# Computed substitutions in a nanobody against an Adhaeribacter peptidyl-prolyl cis-trans isomerase

## Target and site

The target was a peptidyl-prolyl cis-trans isomerase from Adhaeribacter, an enzyme of the class that interconverts the cis and trans forms of peptide bonds preceding proline. The sequence used may be one domain of the protein.

Target sequence: MAKWIGNIFFCLWLALSAAYAQTDTTVTASGIKYVILQQGTGAKPTKNAQVRVNFTGKFKDGHIFDTSALDKKPLKVRLGRGEIIPAWEEILSLMQTGTKLIMVVPAQLGYGDKGLLSDEDGYTVPPGSDLIFEIELVDIKK

The site combines two kinds of surface. One is largely hydrophobic and aromatic, with Phe55, Leu75, Trp88, Tyr111 and Phe133, and has the acidic residues Asp66 and Asp71 close by. The other is a loop running from Lys114 to Thr124, in which Leu116 and Leu117 are followed by the acidic residues Asp119, Glu120 and Asp121. A further loop contributes Glu83.

The binder was a nanobody, a single antibody domain whose three variable loops (CDR1, CDR2 and CDR3) usually make most of the contacts. Residues of both chains are numbered sequentially along the sequences shown, not by an antibody scheme.

Starting binder sequence: QVQLVESGGGLVQAEGSLRLSCLVSGDNIAGYLVGWYRQAPGKQREFVARIRPMGTKDYADSVRGRFTISKDNSKKTLYLQMGSLQPEDTAVYYCRLVTYGPYWGQGTQVTVSS

Computed backbone of the complex, before any changes:
Amino acid sequence: MAKWIGNIFFCLWLALSAAYAQTDTTVTASGIKYVILQQGTGAKPTKNAQVRVNFTGKFKDGHIFDTSALDKKPLKVRLGRGEIIPAWEEILSLMQTGTKLIMVVPAQLGYGDKGLLSDEDGYTVPPGSDLIFEIELVDIKK
Amino acid sequence: QVQLVESGGGLVQAEGSLRLSCLVSGDNIAGYLVGWYRQAPGKQREFVARIRPMGTKDYADSVRGRFTISKDNSKKTLYLQMGSLQPEDTAVYYCRLVTYGPYWGQGTQVTVSS
């Protein structure tokens, strides 16, 4: 009986320790702040790689402005072609496949003081919005 | 100066297909919201399809499964492939670009005859 109780506490302690495992907060030279939530072990994308990502983007107030869940599949992204915002170009180049992270893109690296306004689309980026992304590099295609 | 020019509209029989194009000059389209709207006579302008800044796509329920939005960032061109067209799809179709403010094209007429 005591051996089983000791094993339960030990396993719970390990699970709690894993849940509180230290994550590195990093600030890139461009001013992106990120924290790795899950470190992947796969390859990093090469220049011009095509990758698939899961993501959710939100504002500081928690409003979700975009998510790959809308298509019920990962978003296909091509690096090195100017087809995505620079913050994604930078962060994806640093990620091993299988990594999940949360990042803050400061407003000056997004849509700045002017924002984006599209009442008819139900899509608005308020002036001065930091963009918060949770992003997972799912795989690299050829 | 940003300009949007639609093309590819015309008269088509029901169940037919058309492909609309929108050429953007004066700005890039990568990383911005782009889309298609339409306005039938006597009705309010309504949403058809969009590509969000991150590349996700969204469609009005009335066109889902029949229309496909796409773009070519290098050609600065937005497309709408319209299939299984019905008379109810008759409208002026407008492309839209949202950068630091919204921009609209002048529209292209699509007429679907029965």

All structures and all effects on binding described here were computed, not measured.

## V98Y

Val98 sat in CDR3 of the binder. The modelling did not settle on a reliable placement for the starting design, so the contacts of this valine were unknown. The substitution exchanged a small aliphatic side chain for a large aromatic one with a hydroxyl group.

Predicted binding was weaker for the mutant, and the starting design remained the working design. Tyr98 had no reliable placement either, so the contacts offer no explanation for the loss.

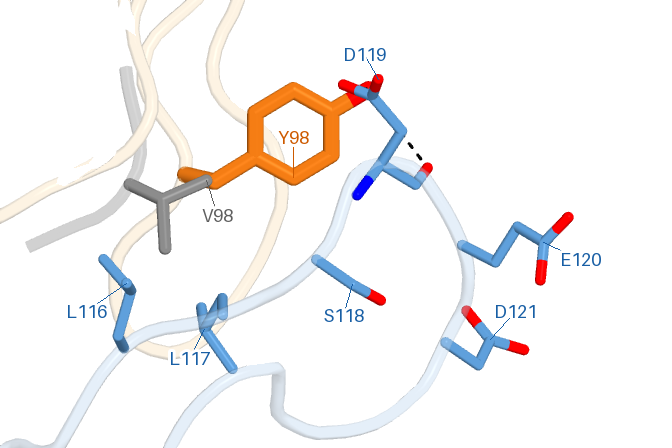
Close-up of V98Y, with the old side chain in gray, the new one in orange and target residues Leu116, Leu117, Ser118, Asp119, Glu120 and Asp121 in blue. The close-ups each come from a single predicted structure, whose polar contacts are dashed; the discussion ignores those that don't recur across predictions.

## R96Y

Arg96 lay two positions earlier in CDR3, and its contacts in the starting design were likewise undefined. Tyrosine removed the positive charge but kept a sizeable side chain capable of hydrogen bonding.

The substitution was predicted to be tolerated, with affinity essentially unchanged. It was not carried forward. Without a dependable pose for the mutant, nothing could be said about what Tyr96 touched.

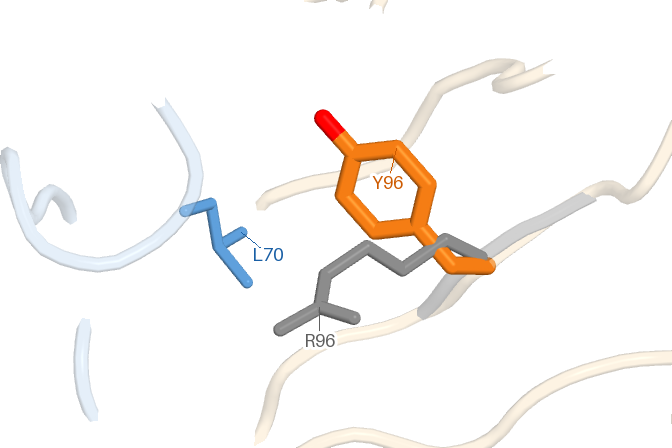
Close-up of R96Y, with the earlier binder superposed on the mutant's pose and target residue Leu70 shown.

## P53A + K57T

Both substitutions fell in CDR2 of the binder. Pro53 was replaced by the smaller alanine, and Lys57, long and positively charged, by the short, neutral and polar threonine. The contacts of both old residues were unknown.

Together the two changes were predicted to be advantageous, and the double mutant became the working design. It also had a placement that could be interpreted. The binder's Ala53 rested against the target's Leu116, while Thr57 hydrogen-bonded to the target's Asp71 through both its backbone and its side chain. A small nonpolar group beside a leucine and a hydroxyl beside a carboxylate are both plausible pairings, but the two substitutions were not separated, so neither can be credited alone.

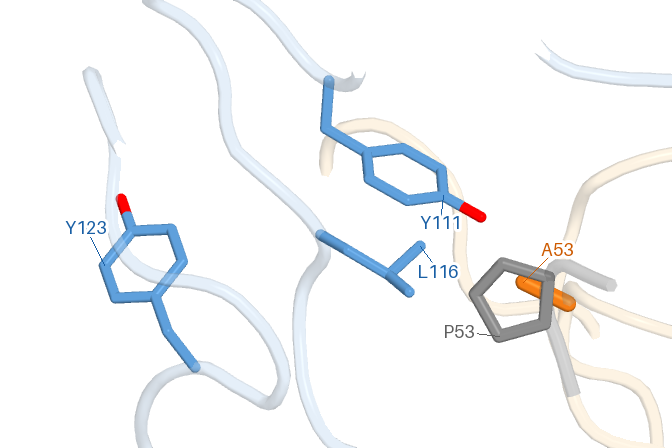
Close-up of P53A, with target residues Tyr111, Leu116 and Tyr123.

## A53V

This substitution returned to position 53 in CDR2, where the binder's Ala53 now lay against the target's Leu116. Valine is also nonpolar, but it is bulkier and branched close to the backbone.

Predicted affinity fell by a large margin, and Ala53 was kept. The mutant lost its reliable placement, so no new contacts could be read. Valine's extra bulk may not have fitted here, though this remains an inference.

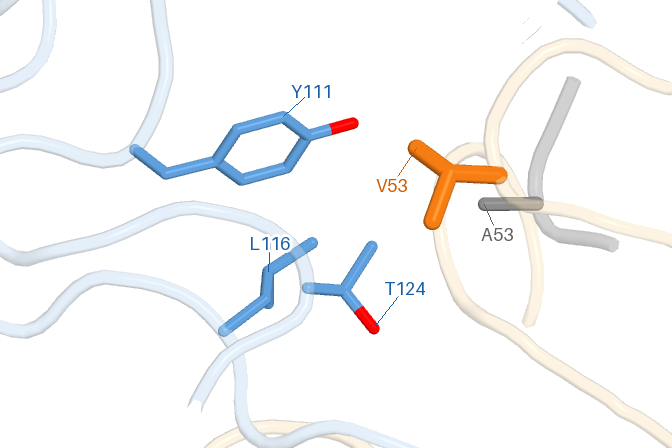
Close-up of A53V, with target residues Tyr111, Leu116 and Thr124.

## R50T

Arg50, at the start of CDR2, formed a salt bridge with the target's Asp119 and also lay against that residue. Threonine is much shorter and carries no charge.

The mutant was predicted to be severely damaging to binding, and the working design stayed as it was. No trustworthy pose was obtained with Thr50. A likely reason is the loss of the positive charge that had paired with Asp119, since threonine cannot form a salt bridge.

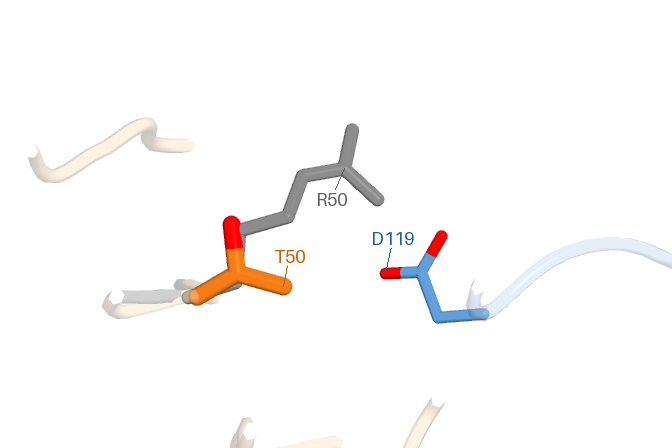
Close-up of R50T, with the mutant superposed on the earlier design's pose and target residue Asp119 shown.

## L33N

Leu33, in CDR1 of the binder, lay against the target's Asp119, placing a hydrophobic side chain next to a charged one. Asparagine is similar in size but polar.

Computed binding went up strongly, and L33N was carried forward. The side chain of Asn33 now hydrogen-bonded to the backbone of the target's Leu117. The gain probably reflects a better match in polarity, as asparagine can hydrogen-bond to this loop and leucine's side chain cannot.

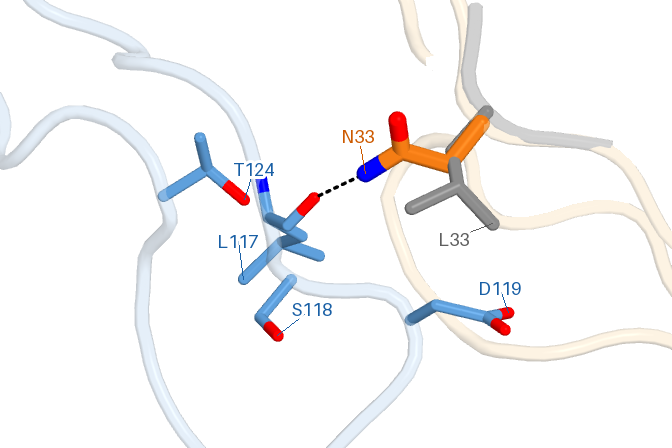
Close-up of L33N, with target residues Leu117, Ser118, Asp119 and Thr124.

## P102R

Pro102, near the end of CDR3, made no lasting contact with the target. Arginine introduced a long, positively charged side chain.

Predicted affinity rose, and this mutant became the working design. Arg102 lay against the target's Leu117, Glu120 and Asp121, and its side chain hydrogen-bonded to the backbone of Ser118, Asp119, Glu120 and Gly122. Elsewhere, the binder's Asn33 gained a hydrogen bond to Asp119, while Arg96 no longer packed against that same aspartate. A positive charge is well suited to a loop this acidic, which likely contributed to the gain.

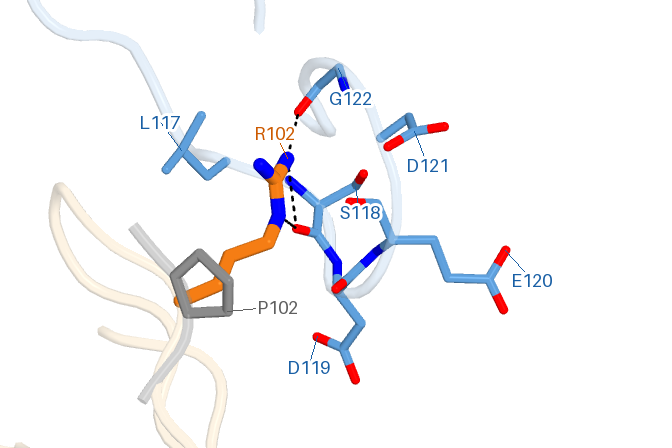
Close-up of P102R, with target residues Leu117, Ser118, Asp119, Glu120, Asp121 and Gly122.

## V98R

Position 98 in CDR3 could now be seen in context: the binder's Val98 lay against the target's Leu117 and Asp119. Arginine added length and another positive charge close to the acidic loop.

Predicted binding was nevertheless weaker, and Val98 was retained. Arg98 did reach the loop, contacting Leu117, Ser118 and Asp119 and hydrogen-bonding through its side chain to the backbone of Ser118 and Glu120. Asn33 came to lie against Asp119 and bonded to Thr124 instead of Asp119, and Arg50 gained a salt bridge with Glu120. Arg102, however, lost its packing against Leu117 and its hydrogen bond to the Ser118 backbone. The new arginine may have partly duplicated the role of Arg102 rather than adding to it.

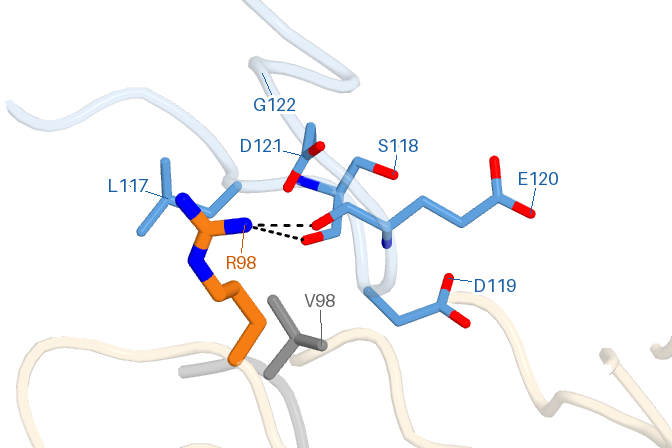
Close-up of V98R, with target residues Leu117, Ser118, Asp119, Glu120, Asp121 and Gly122.

## G55V

Gly55, in CDR2, made only slight contact with the target's Leu75. Valine offered a hydrophobic side chain next to that leucine, at the cost of glycine's small size and flexibility.

The substitution was predicted to be highly damaging, and Gly55 stayed. Val55 touched Leu75 no more than glycine had. Two contacts made by neighboring binder residues disappeared: the hydrogen bond from Tyr37 to Asp119 and the packing of Met54 against Asp66. A side chain at this position may have disturbed the loop, but the contacts do not fully explain so large a drop.

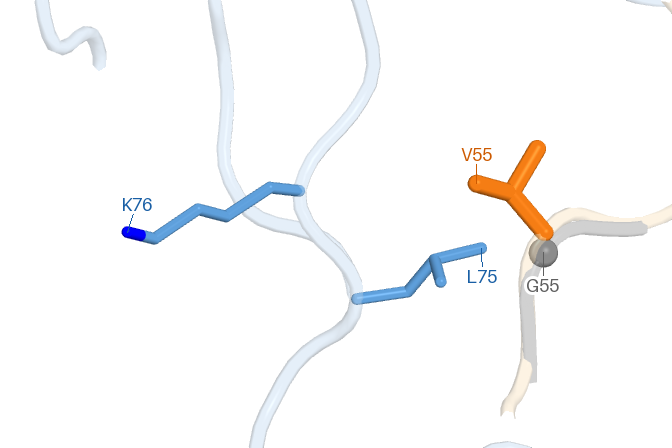
Close-up of G55V, with target residues Leu75 and Lys76.

## R50N + Y100F

Two binder residues changed together. Arg50 in CDR2 held its salt bridge with the target's Asp119 and packed against it. Tyr100 in CDR3 lay against the target's Lys114. Asparagine kept polarity at position 50 but not charge, and phenylalanine kept the aromatic ring at position 100 but not the hydroxyl.

Computed binding went down sharply, and neither substitution was adopted. Asn50 made no lasting contact, whereas Phe100 still lay against Lys114. Arg96 formed a salt bridge with Asp119, Arg52 hydrogen-bonded to the backbone of Phe65, and Thr56 packed against Asp71. Against these gains, Asn33 lost its hydrogen bond to Asp119, and Arg102 lost its packing against Glu120 and its bond to the Asp119 backbone. The missing charge at position 50 is a plausible contributor, given the earlier result with R50T, but the share due to Y100F is unknown.

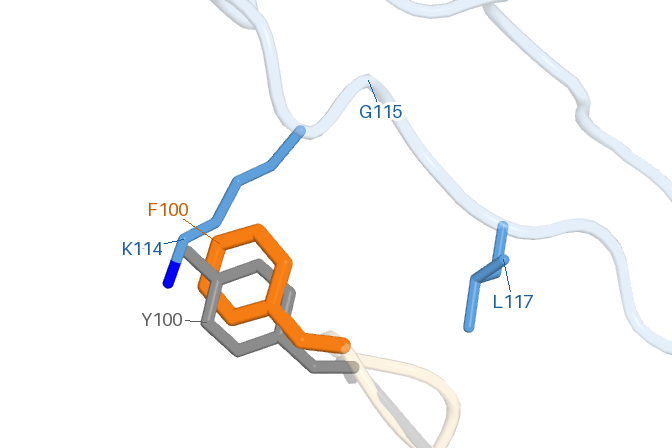
Close-up of Y100F, with target residues Lys114, Gly115 and Leu117.

## T99D

Thr99, in CDR3, made a marginal contact with the target's Leu117. Aspartate is close to threonine in size but negatively charged.

Predicted affinity was far lower, and Thr99 was kept. Asp99 grazed Leu116 and Leu117. Asn33 lost its hydrogen bond to Asp119, and Arg102 lost both its packing against Leu117 and its bond to the Ser118 backbone. A negative charge was probably unwelcome so near an acidic loop.

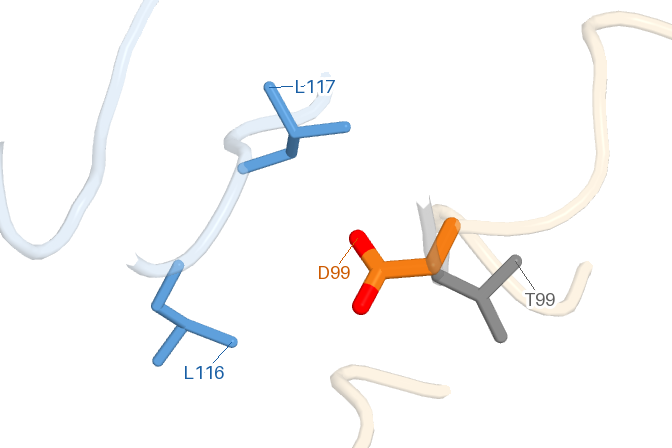
Close-up of T99D, with target residues Leu116 and Leu117.

## R96E

In the working design, the side chain of Arg96 in CDR3 hydrogen-bonded to the backbone of the target's Asp119. Glutamate reversed the charge at this position.

The mutant was predicted to bind much more weakly, so Arg96 remained. Glu96 sat close to Asp119, placing two negative charges near each other, and their repulsion is the likeliest reason for the fall. Asn33 and Tyr37 both lost their hydrogen bonds to Asp119, and Arg102 shifted its packing from Leu117 to Asp119.

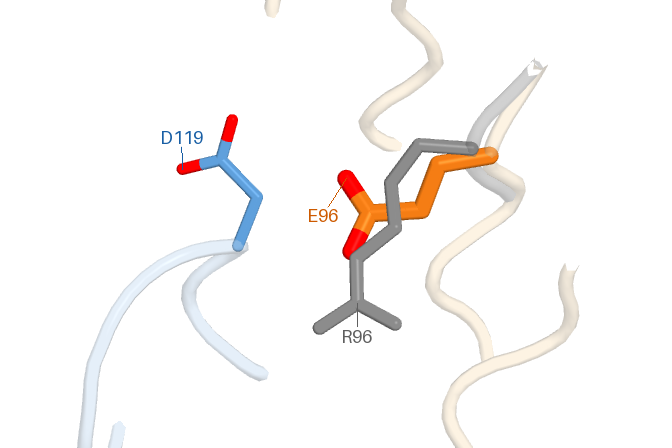
Close-up of R96E, with target residue Asp119.

## T56I

Thr56, in CDR2, packed against the target's Phe55 and Asp66 and hydrogen-bonded to Asp66. Isoleucine gave more hydrophobic surface but no hydroxyl.

Predicted binding was weaker, and Thr56 was kept. Ile56 still lay against Phe55 but met Ser68 in place of Asp66, and the neighboring Thr57 lost both of its hydrogen bonds to Asp71. The loss of polar contacts with these two aspartates probably outweighed any hydrophobic benefit.

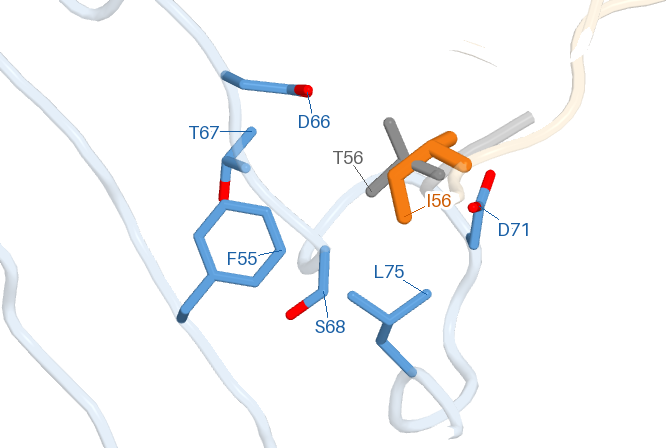
Close-up of T56I, with target residues Phe55, Asp66, Thr67, Ser68, Asp71 and Leu75.

## V98P + R102H

Both substitutions lay in CDR3. Val98 packed against the target's Leu117 and Asp119. Arg102 lay against Leu117, Glu120 and Asp121 and hydrogen-bonded to the backbone of Ser118, Asp119, Glu120 and Gly122. Proline is more rigid than valine, and histidine is shorter than arginine and often uncharged.

The pair was predicted to be strongly damaging, and the working design was unchanged. Pro98 touched Leu117, Ser118 and Asp119, but His102 made no lasting contact. Asn33 exchanged its bond to Asp119 for one to Thr124 and packed against Leu116, and Arg50 gained a salt bridge with Glu120. Met54 no longer reached Phe55 or Asp66. Losing everything Arg102 had contributed fits the result, although the effect of V98P was not isolated.

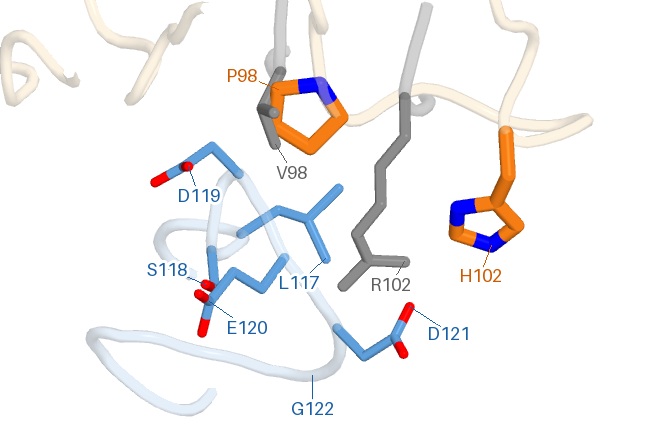
Close-up of R102H and V98P, with target residues Leu117, Ser118, Asp119, Glu120, Asp121 and Gly122.

## G55L

At position 55 in CDR2, where the binder's glycine made only slight contact with the target's Leu75, leucine supplied a longer and more flexible hydrophobic side chain than valine.

Predicted affinity was lower, and Gly55 was retained. Leu55 did pack against Leu75, and Ala53 gained contact with Tyr111, but Ala30 in CDR1 no longer touched Glu83. The added hydrophobic contact evidently did not compensate, and the contacts give no clear reason why.

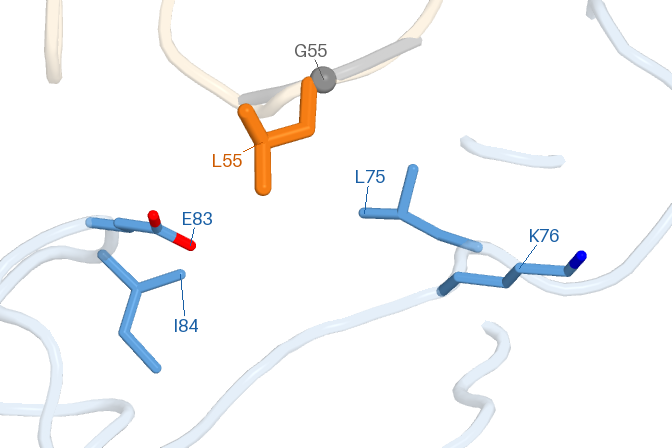
Close-up of G55L, with target residues Leu75, Lys76, Glu83 and Ile84.

## The best design

The best design overall was the P102R mutant, which also carried P53A, K57T and L33N. Its predicted binding was far stronger than that of the starting design, and its modelled interface was well defined.

Best binder sequence: QVQLVESGGGLVQAEGSLRLSCLVSGDNIAGYNVGWYRQAPGKQREFVARIRAMGTTDYADSVRGRFTISKDNSKKTLYLQMGSLQPEDTAVYYCRLVTYGRYWGQGTQVTVSS

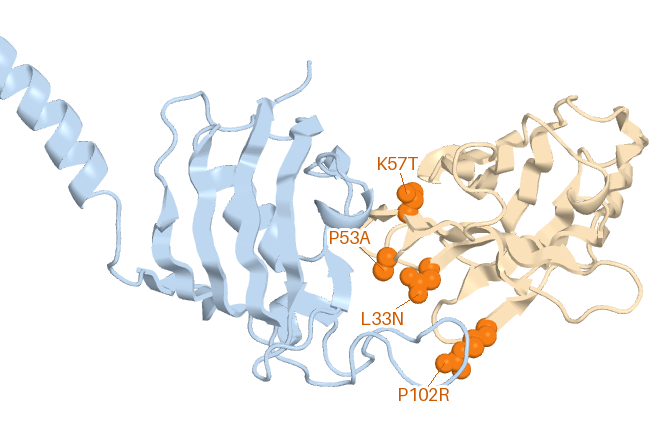
The whole final complex, with the target in pale blue, the binder in pale orange and the side chains that differ from the start as orange spheres.

## What this target wants from a binder

The predictions favor a binder that brings positive charge and hydrogen-bonding groups to the target's acidic loop, Leu117 to Gly122. Arginine at position 50 pairs with Asp119, and a neutral replacement there was costly. Arginine at 102 spans much of the loop. Arginine at 96 suits the same region: glutamate was strongly disfavored, although tyrosine made no difference in the poorly defined starting design. Asparagine at 33 was preferred to leucine.

More arginine is not always better, as position 98 shows. Valine outperformed arginine there and, in the starting design, tyrosine; proline was tried only alongside R102H. Position 99 should not carry a negative charge.

CDR2 covers the other half of the site. Met54, which was never varied, fills the hydrophobic area formed by Phe55, Trp88, Tyr111 and Phe133 and also touches Asp66. Beside it, threonine at 56 serves Asp66 better than isoleucine did. Threonine at 57 bonds to Asp71, but its benefit was never separated from that of alanine at 53. Position 53 should stay small, since valine was poorly accepted, and position 55 is best left as glycine, since both valine and leucine lowered predicted affinity.

Tyr37, Ala30 and Asn73 add contacts with Asp119 or Glu83 but were not tested, and Tyr100, which lies against Lys114, was changed only together with Arg50. Their importance remains open.